The target was pancreatic beta cell growth factor from Mesocricetus auratus.

Target sequence: EESQKKLPSSRITCPQGSVAYGSYCYSLILIPQTWSNAELSCQMHFSGHLAFLLSTGEITFVSSLVKNSLTAYQYIWIGLHDPSHGTLPNGSGWKWSSSNVLTFYNWERNPSIAADRGYCAVLSQKSGFQKWRDFNCENELPYICKFKV

Starting minibinder sequence: MRKLTEEEKDEIIAKMFKELNKAFERGFNKAVKEQGLSDEERKKRFKGSLKYMKAYLKEFEAIIRSQ

This is the structural model for those sequences.
């Protein structure tokens, strides 16, 4: 029955406090960091990256992870950023820190337009932690690391 | 690679726990202030955050103990 497919496997061995989805582990880290330091933390501690979100199923999973934490934070870092700081047209500078190709988009607002736009991305509480919002990279926020074991 | 005595592990863990809890509390208090949360909401969210902090600290401790 279910056993032939059991396999997305919570049996992959995620560190305590991490949660499995698909072939990856995800950790919500409530120690606030700037975007760059959060990315470095994910690389150094887990050999991973800030979360790169490639499907609606993954977004639903990550949203549930954050909601279940009952955190006070309105914003959580993910791995999107624009290292060109808006110098490339139509938002084409945005990329995942993981180098996965950015072809799935889930923006809360157009990140290229607002006068107060930032060049890193968060999940926003306003969107139920489902949509991405541009944000100032220097804010210290909690974050989600995505990694393989 | 490196050999740590149990005393060295204890010191690293204690120092790290102190700094991590301080960083967490500072960020949590800032987030509460920015949202204007009531004392009741603050308590609820602090409690919800503690299990994630506890899990994170335990993972660090386990890593250090395994050295």

All structures and binding effects described here were inferred by computation, and none was measured.

Round 1 assessed glycine 48 to valine, and the variant was predicted to outperform the starting design. Gly48, in the binder's second helix, had only grazed target Ser69, whereas valine packed against both Ser69 and Leu70. A small nonpolar side chain probably filled space that glycine had left empty. Although binder Phe28 lost a backbone hydrogen bond to target Tyr73, this variant became the reference, the best design so far and the basis for further replacements.

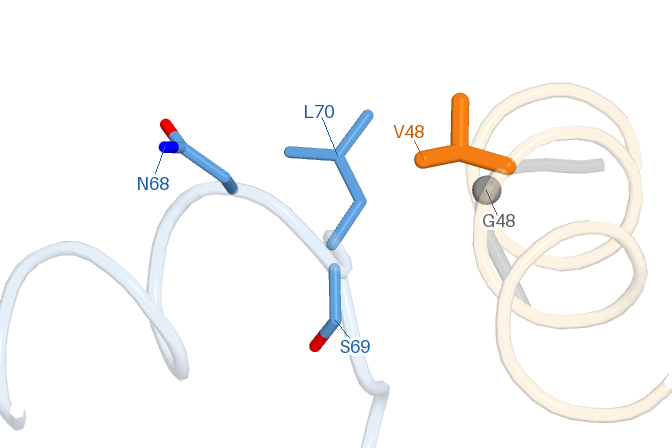
Glycine 48 to valine, with the old residue in gray, the new side chain in orange and target Asn68, Ser69 and Leu70 in blue. Each close-up shows one of several predicted models, with close polar atoms joined by dashes; the text counts only contacts that most of the models share.

With glutamate 59 to serine in round 2, predicted binding improved. Glu59, in the second helix, had rested against target Pro15, while serine made only glancing contact with target Phe46. The contacts did not explain the gain, though removing a charge with no salt-bridge partner may have helped. The replacement was carried forward.

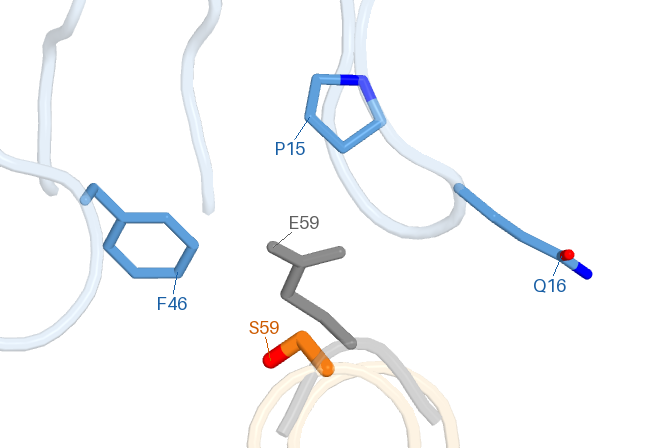
Glutamate 59 to serine, with target Pro15, Gln16 and Phe46.

In round 3, the binder with valine 48 to lysine was expected to bind far less avidly than the reference. Valine had packed against target Ser69 and Leu70, but the lysine variant could not be placed reliably on the target. A long, charged side chain presumably suited this close-fitting spot poorly, and Val48 was kept.

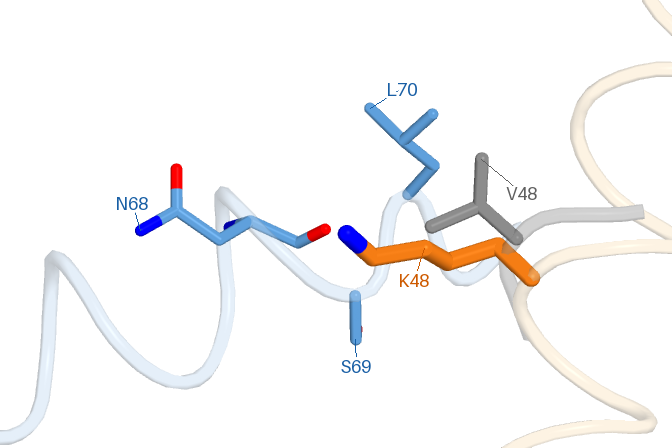
Valine 48 to lysine, with target Asn68, Ser69 and Leu70.

The effect of serine 49 to tyrosine, in round 4, was a large fall in predicted affinity. Binder Ser49 had made two hydrogen bonds to the backbone of target Ser69, one through its own backbone and one through its hydroxyl. No dependable binding arrangement emerged with tyrosine, possibly because the chains approached too closely here to admit a ring. Ser49 was retained.

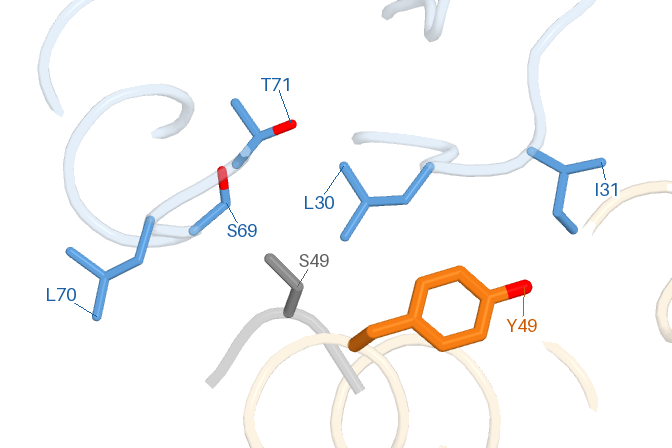
Serine 49 to tyrosine, with target Leu30, Ile31, Ser69, Leu70 and Thr71.

With tyrosine 56 to phenylalanine in round 5, the binder ranked far below the reference in predicted binding. Tyr56, in the second helix, had lain against target Ile29, Ile31 and Phe46, while the variant's position on the target was uncertain. Since only the hydroxyl was removed, a polar role for that group seemed likely, although the reference's contacts showed none. The replacement was dropped.

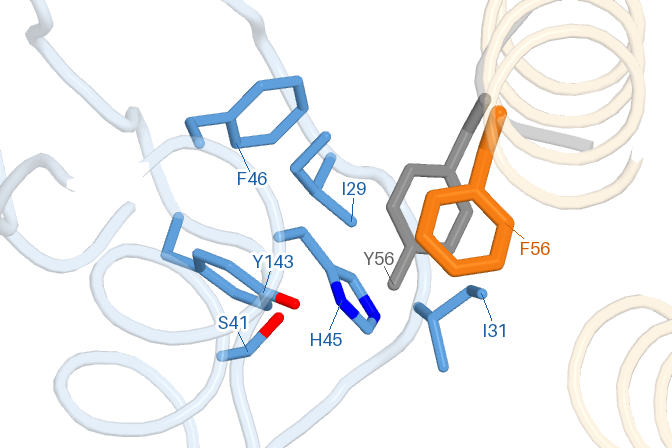
Tyrosine 56 to phenylalanine, overlaid on the earlier design's pose, with target Ile29, Ile31, Ser41, His45, Phe46 and Tyr143.

When phenylalanine 24 to tyrosine was introduced in round 6, the modelled complex was much weaker. Both rings packed against target Leu30 from the first helix, but the hydroxyl of binder Ser49 lost its hydrogen bond to the backbone of target Ser69. A polar group beside leucine may have been costly to bury, yet the contact changes hardly accounted for so large a drop. Phe24 stayed.

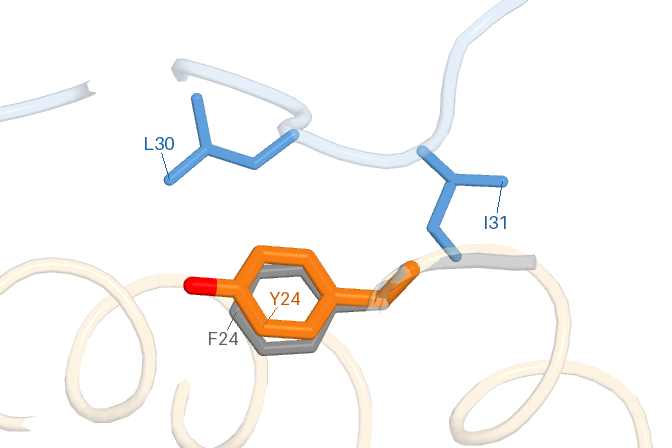
Phenylalanine 24 to tyrosine, with target Leu30 and Ile31.

Round 7 assessed leucine 20 to arginine, and the variant was predicted to underperform the reference. Arginine preserved this first-helix position's contact with target Ile31, while binder Tyr52 lost its packing against target Leu28. The charged, flexible side chain was probably a poorer partner for isoleucine than leucine had been, and it was not adopted.

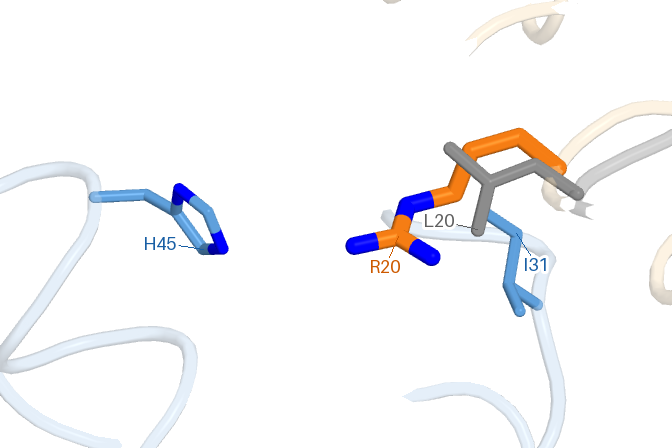
Leucine 20 to arginine, with target Ile31 and His45.

With isoleucine 63 to phenylalanine in round 8, computed binding improved. Near the end of the second helix, Ile63 had packed against target His45 alone, whereas the ring also reached Met44, and this broader coverage plausibly supplied the gain. Binder Arg45 added a hydrogen bond to the backbone of target Leu70. Binder Tyr56 lost contact with target Phe46, and the hydroxyl of binder Ser49 lost its bond to target Ser69, so neither interaction appeared essential. This variant became the reference.

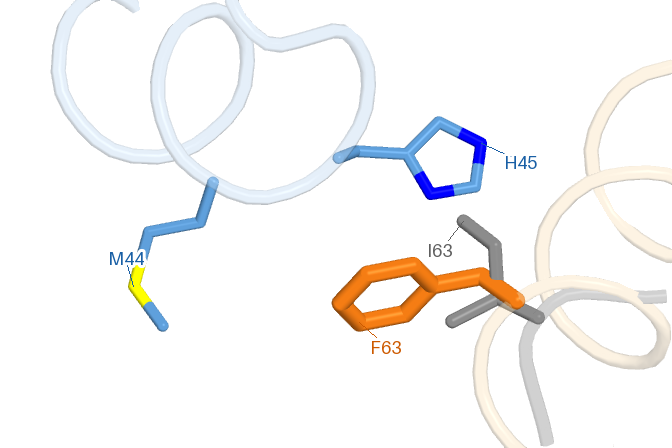
Isoleucine 63 to phenylalanine, with target Met44 and His45.

In round 9, the binder with alanine 31 to valine and arginine 45 to threonine was expected to bind far less avidly than the reference. Ala31, in the first helix, had sat against target Ala72 and Tyr73. Arg45, in the second, had packed against target Leu70 and hydrogen-bonded to the backbone of Leu70 and Thr71. The variant docked differently, and neither new residue held a consistent contact. Crowding at position 31 or lost reach at position 45 could have been responsible, and both replacements were discarded.

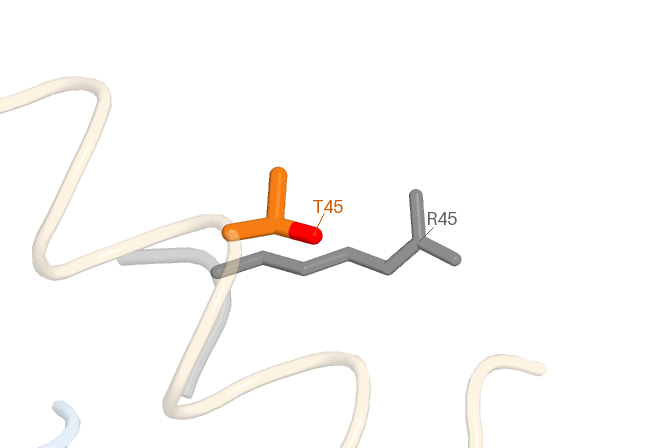
Arginine 45 to threonine, with the old binder overlaid on the new pose and no target residue near enough to draw.

The effect of leucine 20 to valine, in round 10, was to lower predicted affinity. Valine still met target Ile31, but binder Phe24 came away from target Leu30, and binder Arg45 lost its hydrogen bond to target Leu70. A new salt bridge from binder Arg26 to target Glu140 and packing of Arg45 against target Ala72 evidently did not compensate. Taken with the arginine variant, this suggested that both the length and the nonpolar character of Leu20 mattered, and it was kept.

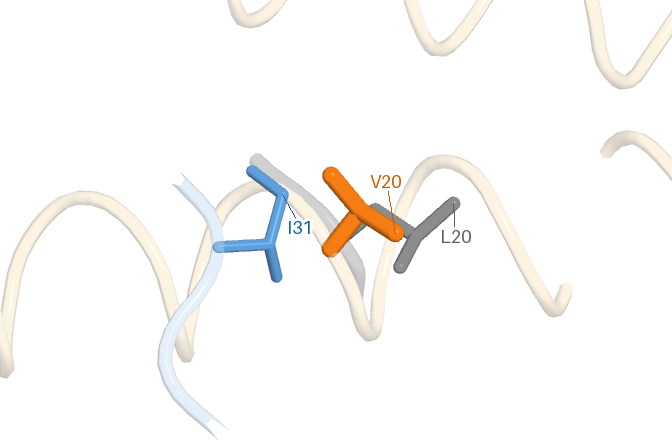
Leucine 20 to valine, with target Ile31.

With tyrosine 56 to phenylalanine in round 11, this time in the design carrying Phe63, the binder ranked far below the reference in predicted binding. Tyr56 had packed against target Ile29 and Ile31, and the variant again lacked a trustworthy placement. The same result in a second background strengthened the inference that the hydroxyl mattered. The reference was unchanged.

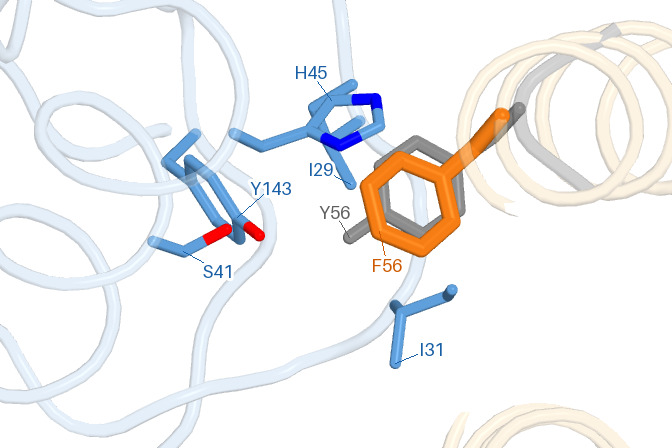
Tyrosine 56 to phenylalanine, overlaid on the earlier design's pose, with target Ile29, Ile31, Ser41, His45 and Tyr143.

When valine 48 to phenylalanine was introduced in round 12, the complex was predicted to be much weaker. Valine's fit against target Ser69 and Leu70 gave way to an unresolved binding mode. Because phenylalanine is also nonpolar, size seemed the likely obstacle, with glycine apparently too small for this site and both lysine and phenylalanine too large. Val48 remained.

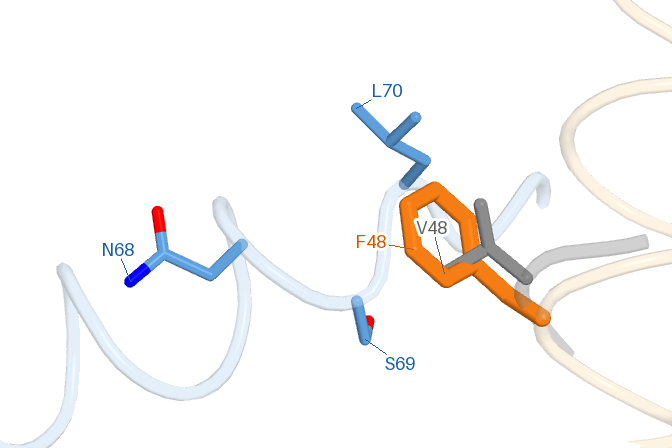
Valine 48 to phenylalanine, overlaid on the earlier design's pose, with target Asn68, Ser69 and Leu70.

In round 13, the binder with glutamine 35 to glutamate and tyrosine 56 to glycine was expected to bind far less avidly than the reference. Gln35, in the first helix, had hydrogen-bonded to the backbone of target Ala72 and packed against Gln74, while binder Tyr56 had covered target Ile29 and Ile31. The variant could not be positioned with confidence. Glutamate lacks the amide's hydrogen-bond donor, and glycine offers no side chain and tends to destabilize helices, so either could have contributed. Neither was kept.

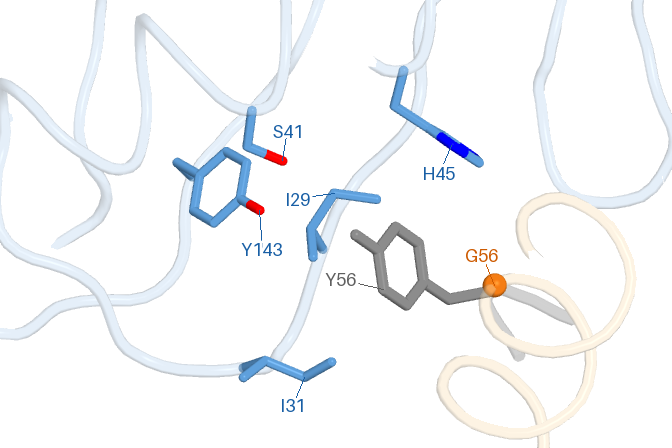
Tyrosine 56 to glycine, overlaid on the earlier design's pose, with target Ile29, Ile31, Ser41, His45 and Tyr143.

With glutamine 35 to tyrosine in round 14, predicted binding weakened sharply. Glutamine had engaged target Ala72 and Gln74, whereas the variant gave no reliable model of the complex. A rigid ring probably could not reproduce the slender amide's approach to the backbone of this target loop, and the replacement was set aside.

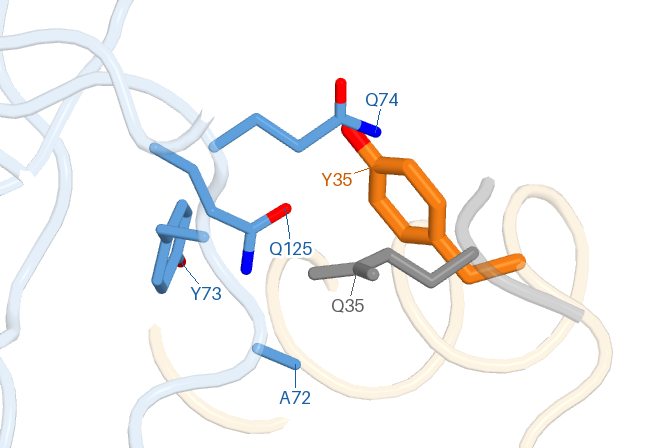
Glutamine 35 to tyrosine, overlaid on the earlier design's pose, with target Ala72, Tyr73, Gln74 and Gln125.

In round 15, the binder with glutamine 35 to histidine and serine 49 to histidine was expected to hold the target far less avidly than the reference did. Gln35 had contacted target Ala72 and Gln74, and Ser49 had only brushed target Leu30 and Ser69. Neither histidine found a lasting partner. The binder shifted, losing the packing of its Phe24 against target Leu30 and the hydrogen bond from its Arg45 to target Leu70. Either ring may have fitted poorly near the target backbone, and the pair was not carried forward.

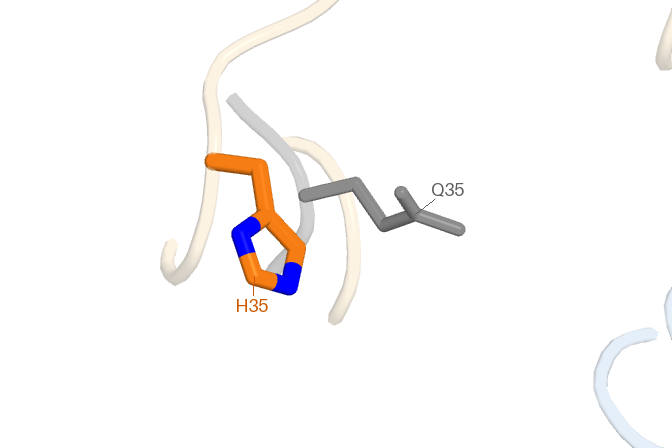
Glutamine 35 to histidine, with the old binder overlaid on the new pose and no target residue near enough to draw.

The joint effect of glutamate 34 to phenylalanine and arginine 45 to tyrosine, in round 16, was a steep drop in predicted affinity. Binder Glu34 had only skimmed target Gln74, whereas Arg45 had bonded to the backbone of target Leu70 and Thr71. No convincing docked arrangement remained. Loss of the arginine's bonds was a plausible cause, although no variant isolated it. The reference stood.

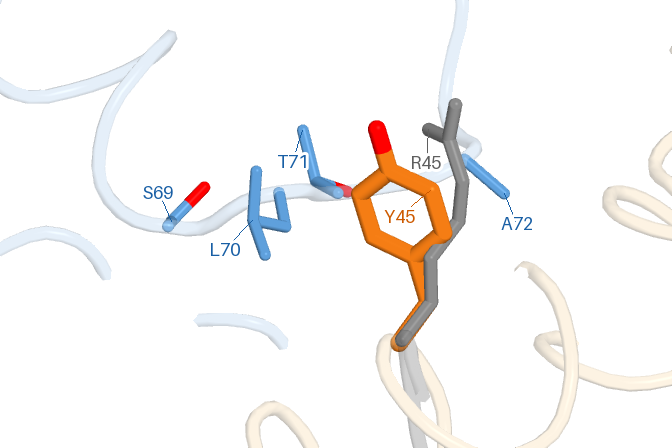
Arginine 45 to tyrosine, overlaid on the earlier design's pose, with target Ser69, Leu70, Thr71 and Ala72.

With glutamine 35 to leucine in round 17, the binder ranked far below the reference in predicted binding. Its placement was too uncertain to assign contacts. Leucine is close to glutamine in size, but its side chain cannot hydrogen-bond to the backbone of target Ala72. Together with the tyrosine variant, this pointed to a need for a suitably placed donor, and Gln35 was retained.

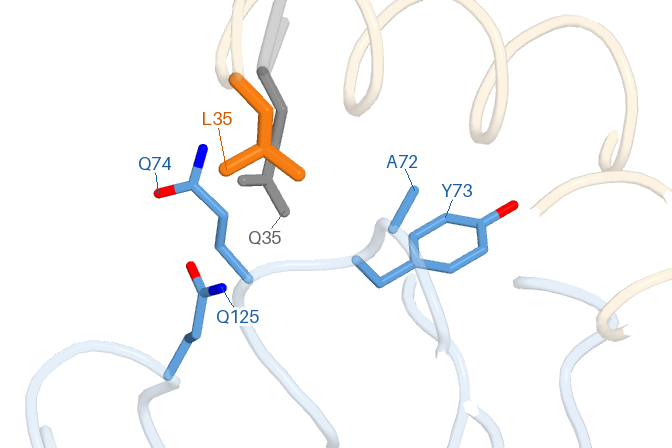
Glutamine 35 to leucine, with target Ala72, Tyr73, Gln74 and Gln125.

When alanine 31 to tryptophan and arginine 45 to methionine were introduced in round 18, the modelled complex was much weaker. The binder adopted another pose, in which neither new residue consistently touched the target, so the old contacts along target Leu70 to Tyr73 disappeared. Tryptophan may have been too bulky for alanine's place, and methionine could not donate arginine's hydrogen bonds. Their effects could not be separated, and both were rejected.

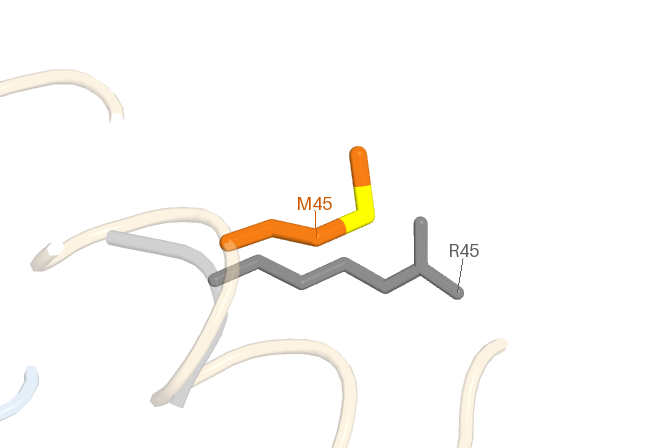
Arginine 45 to methionine, with the old binder overlaid on the new pose and no target residue near enough to draw.

Round 19 assessed valine 32 to alanine together with methionine 53 to histidine, and the variant was predicted to outperform the reference. Position 32, in the first helix, stayed in marginal contact with target Ala72, and position 53, in the second, still packed against target Ile31. Elsewhere, binder Phe28 settled against target Ala72, and binder Ser49 regained both hydrogen bonds to target Ser69. Binder Arg45 lost its bond to target Leu70, and binder Tyr52 left target Leu28 and Leu30. A subtle reseating against the target may have produced the gain, which could not be credited to either replacement alone. Both were kept.

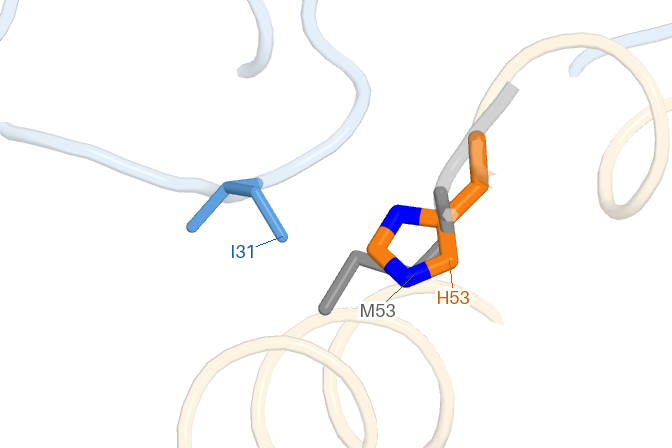
Methionine 53 to histidine, with target Ile31.

The round 19 variant was the best design overall: MRKLTEEEKDEIIAKMFKELNKAFERGFNKAAKEQGLSDEERKKRFKVSLKYHKAYLKSFEAFIRSQ

It differed from the start at Ala32, Val48, His53, Ser59 and Phe63, ranked far above it in predicted binding, and had a confidently modelled interface. In that model, binder Tyr56 packed against target Ile29 and Phe46 and hydrogen-bonded to His45, offering a possible role for its hydroxyl. Binder Gln35 also hydrogen-bonded to target Gln125.

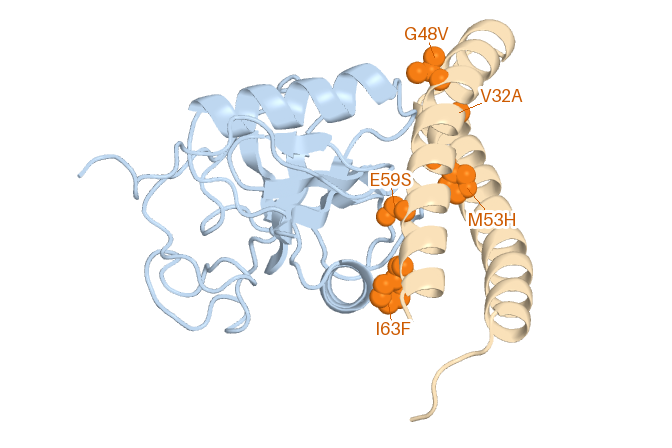
The whole final complex, with the target in pale blue, the binder in pale orange and side chains that differ from the start as orange spheres.

Along target Ser69 to Gln74, the predictions favored compact side chains and hydrogen bonds to the target backbone. The binder met this stretch with a small nonpolar Val48, a small polar Ser49 and the amide of Gln35, while its Gly27 made a backbone hydrogen bond to target Tyr73. The small Ala31 and the long donor Arg45 also appeared to suit it, although they were replaced only in pairs of changes.

Against target Ile29 to Ile31, the predictions favored leucine at binder position 20, phenylalanine at 24 and tyrosine at 56, with histidine accepted at 53. Near target Met44 to Phe46, they preferred phenylalanine to isoleucine at binder position 63 and serine to glutamate at 59. They argued against large side chains at 48 and 49, a shorter or positively charged one at 20, and loss of the amide at 35. Nor were phenylalanine and tyrosine interchangeable, since adding the hydroxyl at 24 and removing it at 56 were both strongly disfavored.